User: What surface does this 64-residue minibinder cover on its target, a DUF4704 domain-containing protein?

Target: MILTMQDENIHDVLQLLVALMSEHPASMIPAFDQRNGIRVIYKLLASKSESIWVQALKVLGYFLKHLGHKRKVEIMHTHSLFTLLGERLMLHTNTVTVTTYNTLYEILTEQVCTQVVHKPHPEPDSTVKIQNPMILKVVATLLKNSTPSAELMEVRRLFLSDMIKLFSNSRENRR

Starting binder: MKISKEVKKFIKRIRKFFKKGDNRKDLVKELKKLYYKLKKSGENHNPELRELIELVLAILESFE

Structure prediction before any mutation:
Amino acid sequence: MILTMQDENIHDVLQLLVALMSEHPASMIPAFDQRNGIRVIYKLLASKSESIWVQALKVLGYFLKHLGHKRKVEIMHTHSLFTLLGERLMLHTNTVTVTTYNTLYEILTEQVCTQVVHKPHPEPDSTVKIQNPMILKVVATLLKNSTPSAELMEVRRLFLSDMIKLFSNSRENRR
Amino acid sequence: MKISKEVKKFIKRIRKFFKKGDNRKDLVKELKKLYYKLKKSGENHNPELRELIELVLAILESFE
Repeated sequence: MILTMQDENIHDVLQLLVALMSEHPASMIPAFDQRNGIRVIYKLLASKSESIWVQALKVLGYFLKHLGHKRKVEIMHTHSLFTLLGERLMLHTNTVTVTTYNTLYEILTEQVCTQVVHKPHPEPDSTVKIQNPMILKVVATLLKNSTPSAELMEVRRLFLSDMIKLFSNSRENRR
Repeated sequence: MKISKEVKKFIKRIRKFFKKGDNRKDLVKELKKLYYKLKKSGENHNPELRELIELVLAILESFE
């Protein structure tokens, strides 16, 4: 997809934000939260450009991974975070890709990285756990409502494979 | 106006800053230069870009 000049600049500044959050989360995550950065990211999830909504999802992934447990529980109780995420992703049901799914998988498992991965992610090993289970509903709803395509079929197969492996990992730890 | 080269250089400086403890005021100065450059070009009229840059600036300034 061809980006406009303003979209390229938005993408680049998002990459800068991801770099800040990945390099020093202890300082950056609280500052981002205090400045209501989630509101800014939610607006960007509505972008028509996949490169922008993918970067916005990476910001969310680093935020959720490094947010303190108490604050994370507060956010889950007062919203609407995953409900709003799901609503925003419904804008993209015609363009769901392996790239977008990989990024949602990163949020689900907190296996976040700064690089955008366009190929199917590596199969999770036994140490990879579900960390943000409300993403499961977001992904399932997105894939259920997406326009059929060859790429959507690949994403569905990948999601099913991941669920089998991740639930096996969870069962092993649950007794 | 494209800013990708400036952003790539800035990301490298951020990494060096957190590893070596470079002067944060210099990082804030450089980002402000980028912000005003975009403002002069008229690109800061896009509210999504403006809010995002202002968010990043505010986060960096909070280290003071």

Advisor: It covers a mostly helical, hydrophobic face with polar edges. Binder helix 1 lies along target D12, L16, L20 and E23, while helix 3 runs from target I10 and L44 across to M28. All structures and outcomes here come from computational assessment of a modelled interface, not from measurement.

User: What does the binder mutant K2S/N46D/A58G do?

Advisor: It is predicted to bind worse than the start. S2 loses the salt bridge to target E8, and D46 still touches target Q6 but without the hydrogen bond. G58 trades packing against target R35 for a backbone hydrogen bond.

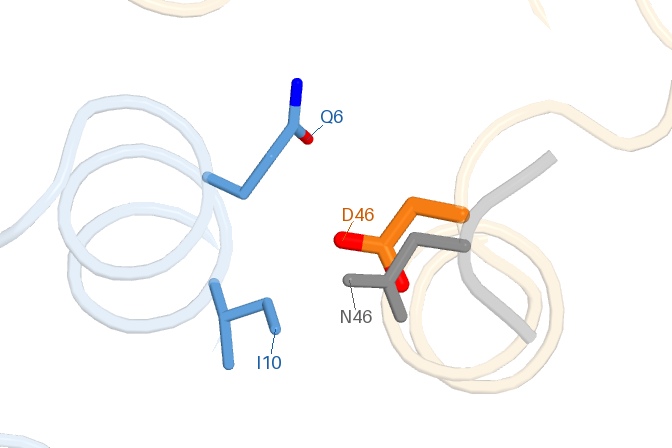
Binder N46D near target Q6 and I10, with the old side chain gray, the new one orange and target residues blue. Each close-up shows one of several predicted models, with close polar atoms joined by dashes; only those that persist from model to model count as bonds in the text.

User: And K2S/F18H/L49V?

Advisor: This is a far poorer predicted binder, with no reliable placement on the target. Originally, binder F18 meets target E23 and H24, and binder L49 meets target N9 and I10. Making one more polar and the other shorter may undermine both helices.

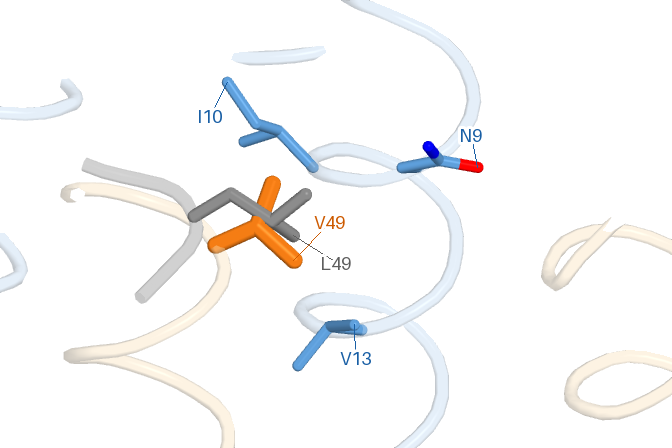
Binder L49V beside target N9, I10 and V13.

User: How about M1Q/V7L/E43R?

Advisor: It is predicted to bind much worse. Binder V7 rests on target D12, and leucine also reaches N9 and V13. However, the binder's N-terminus loses its bonds to target E8 and N9, perhaps displaced by the extra bulk. R43 makes no lasting contact.

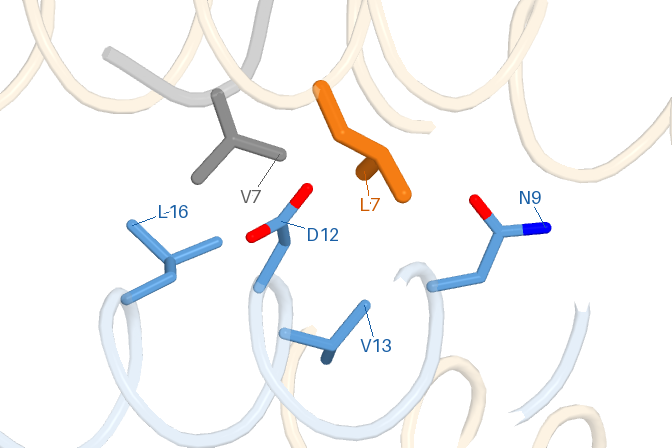
Binder V7L among target N9, D12, V13 and L16.

User: What happens with R15L/N46R/E51P?

Advisor: The mutant is a much poorer predicted binder. R46 gains a salt bridge to target D7, but L15 and P51 give up those to target E23 and K43, and the binder shifts. Proline may also distort helix 3.

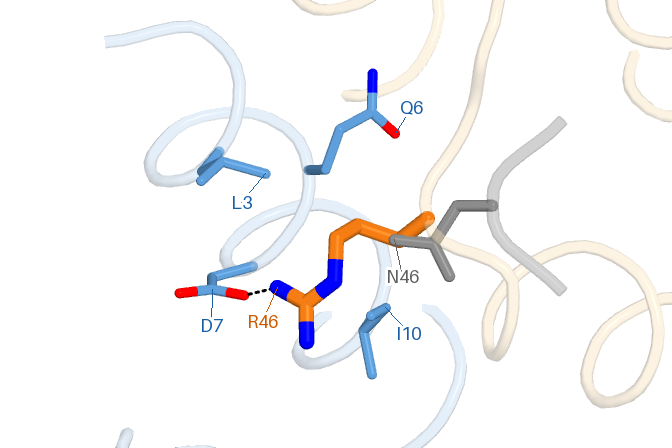
Binder N46R near target Q6, D7 and I10.

User: And I11L/L38I/E51R?

Advisor: It is predicted to bind worse. Binder I11 spans target Q15, L16 and A19, whereas leucine keeps only L16. R51 loses the salt bridge to target K43, plausibly because both are positive, and I38 loses a glancing contact with target N9.

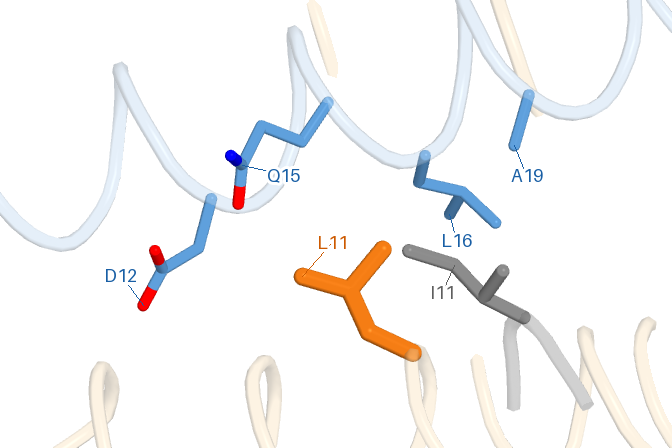
Binder I11L facing target Q15, L16 and A19.

User: What about V7D/L49W/E51N/F63Y?

Advisor: A far poorer predicted binder results. Y63 adds a hydrogen bond to the backbone of target S27, but W49 loses packing on target N9, N51 lacks the charge to pair with target K43, and the binder moves. D7 leaves target D12, possibly through repulsion.

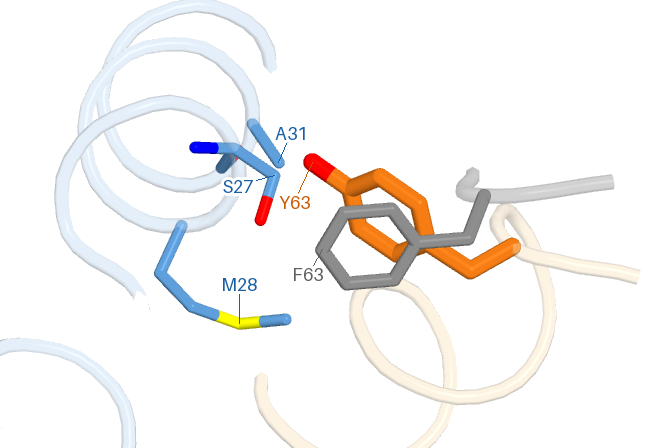
Binder F63Y beside target S27, M28 and A31.

User: How does I14S/E43P/I59Y fare?

Advisor: It is predicted to bind far worse, so the start remains the best design so far. The binder repositions, and Y59 exchanges target A31 and F32 for L20, H24 and S27, keeping M28. Small, polar S14 loses target L20, which may be costly, though proline could also disturb the binder's loop.

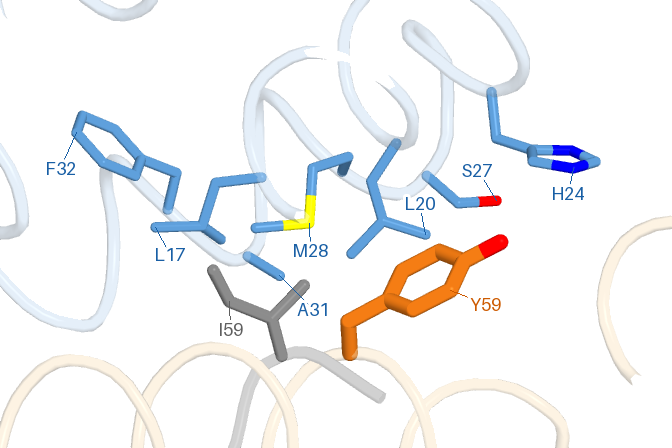
Binder I59Y among target L20, H24, S27, M28 and F32.

User: And H45N/L55I/I59F?

Advisor: This is a better predicted binder and becomes the best design so far. Where binder I59 met target M28, A31 and F32, phenylalanine lies against L20, H24, S27 and M28. I55 keeps target F32 and swaps G37 and V40 for R35, while N45 has no stable contact. The broad ring may suit this patch, but tyrosine reached the same residues in a poorer mutant, and no edit is isolated.

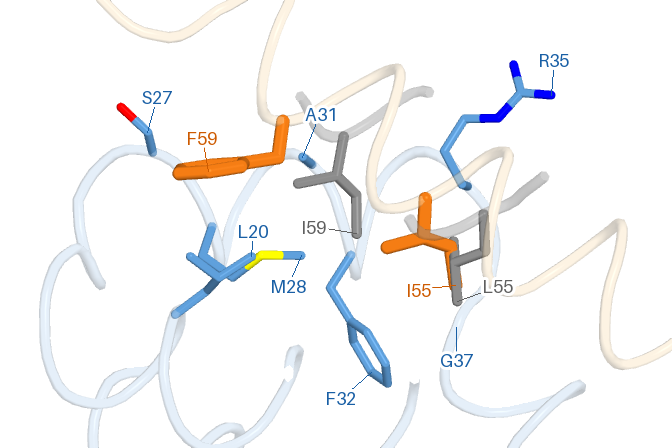
Binder L55I/I59F with target L20, S27, M28, F32 and R35.

User: Building on that, what does V7T/K8S/E51I do?

Advisor: It is predicted to bind much worse. S8 loses lysine's salt bridges to target E8 and D12. I51 still rests on target V40 but cannot pair with K43, and T7 only grazes target N9. Charge pairing at the edges seems to matter.

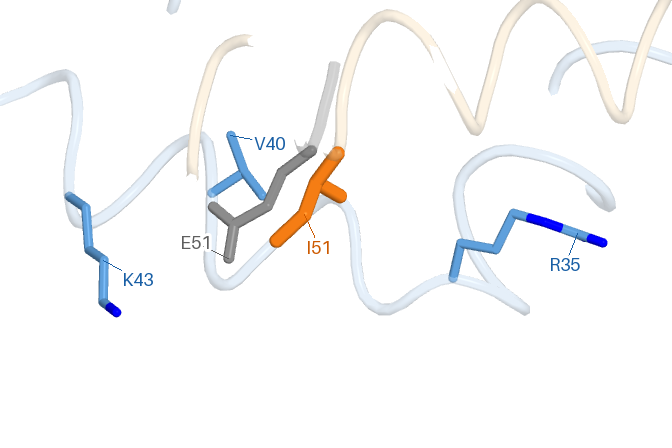
Binder E51I near target R35, V40 and K43.

User: What about I11Y/L52F/F59N?

Advisor: This mutant is a far poorer predicted binder, and its position is uncertain. Binder L52 had nestled among target V13, L14, V40 and L44, where a ring may not fit. Y11 may likewise crowd target D12 and L16, while N59 removes a broad nonpolar surface.

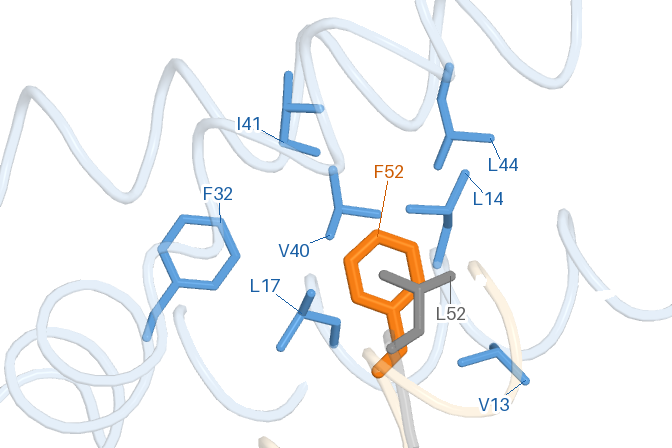
Binder L52F among target V13, L14, V40 and L44.

User: And F18L/E51Y/V56A/F59H?

Advisor: It is predicted to bind far worse, with no dependable bound structure. Binder F18 and F59 both covered target L20 and H24, and binder V56 touched target L16. Smaller or more polar replacements probably thin that cover, and Y51 removes the charge facing target K43.

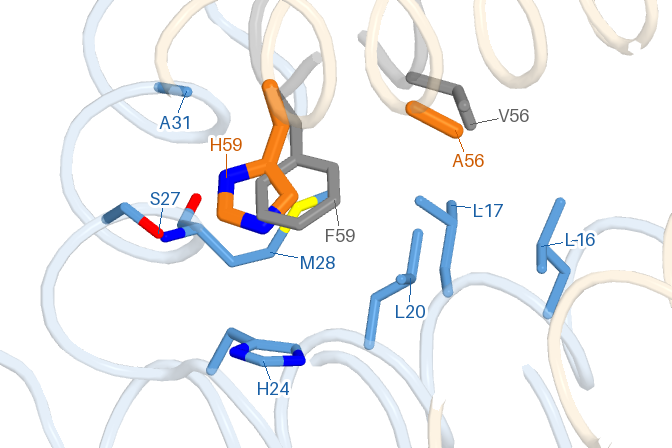
Binder F59H/V56A near target L16, L20, H24 and M28.

User: How about R15N/F18N/L52W/S62E?

Advisor: The result is a much poorer predicted binder that cannot be placed reliably. The asparagines remove the charge that paired with target E23 and the ring that met target L20 and H24. Tryptophan may overfill the space between target V13 and V40.

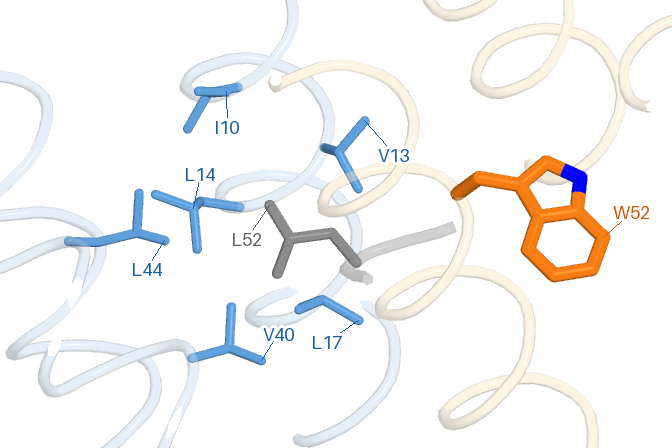
Binder L52W, laid onto the earlier design's pose, among target V13, L14, V40 and L44.

User: What does V7A/I14V/A58V/S62E do?

Advisor: It is predicted to bind much worse. A7 moves from target N9 to D12, V14 and V58 keep target L16 and R35 respectively, and E62 brushes target Q34 instead of S27. These modest changes do not explain so large a drop.

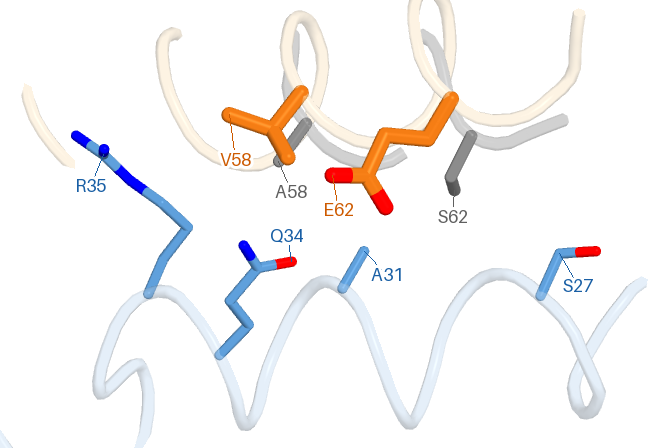
Binder A58V/S62E beside target S27, A31, Q34 and R35.

User: And F10L/I14V/Y35R/I53V?

Advisor: Predicted binding is about the same, and these edits are not kept. V14 retains target L16 and adds L20, while the other edited positions make little or no contact before or after. This suggests I14V alone did not cause the previous mutant's drop.

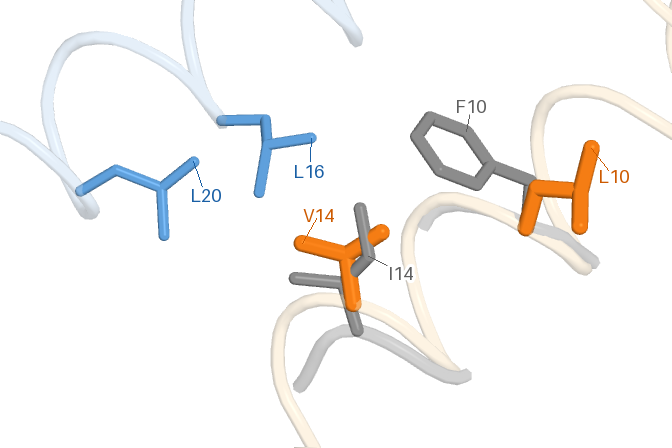
Binder I14V/F10L near target L16 and L20.

User: What happens with E54H/V56L/L57I/E64N?

Advisor: The mutant is predicted to bind better and becomes the best design so far. L56 keeps target L16 and extends to L17, while H54 replaces a salt bridge to target R35 with packing. Binder S4 gains a backbone hydrogen bond to target N9, and I57 and N64 make no lasting contact. Fuller hydrophobic packing by leucine is a plausible contributor, though it is not tested alone.

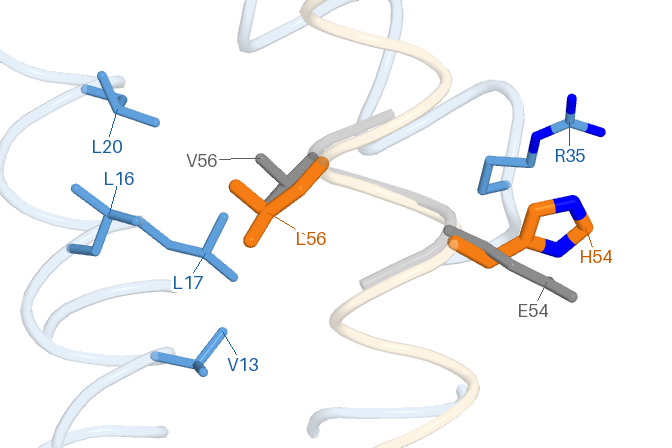
Binder V56L/E54H with target L16, L17 and R35.

User: From there, what about S4K/L49V/L52A/F63V?

Advisor: It is a far poorer predicted binder, without a trustworthy placement. The edits shrink side chains that met target N9 and I10 (binder L49), V13, L14 and V40 (binder L52), and H24 (binder F63), probably leaving gaps. K4 may also disturb the contact with target M5 and N9.

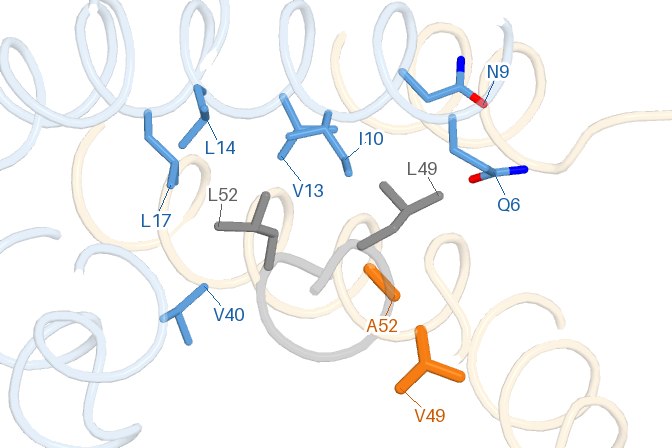
Binder L52A/L49V, laid onto the earlier design's pose, near target N9, I10, V13, L14 and V40.

User: Which design is best overall?

Advisor: The best predicted binder carries H45N/L55I/I59F and E54H/V56L/L57I/E64N: MKISKEVKKFIKRIRKFFKKGDNRKDLVKELKKLYYKLKKSGENNNPELRELIHILIAFLESFN

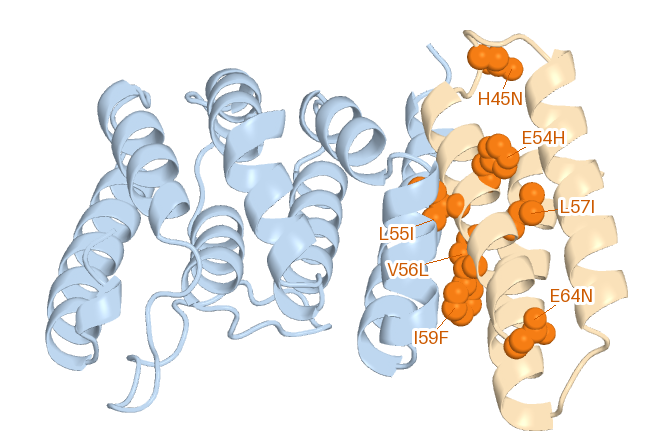
The final complex, with the target pale blue, the binder pale orange and side chains that differ from the start as orange spheres.

User: What does this target want from a binder?

Advisor: The predictions favor a closely fitted hydrophobic center, although combined edits leave each position's role an inference. On helix 3, that means leucines at 49, 52 and 56 against target I10, V13, L14, L16 and L17, with binder I55 on target F32. On helix 1, it means aliphatic side chains at 11 and 14 against target L16. Binder F18 and F59 supply rings over target L20 and H24, with binder F63 alongside.

At the edges, they favor complementary charges, with binder K8 facing target D12 and binder E51 facing target K43, plus a hydrogen bond from binder N46 to target Q6. They disfavor mutants with rings or alanine at binder position 52, polar replacements at 14, 18 or 59, loss of the acid at 51, or proline within helix 3.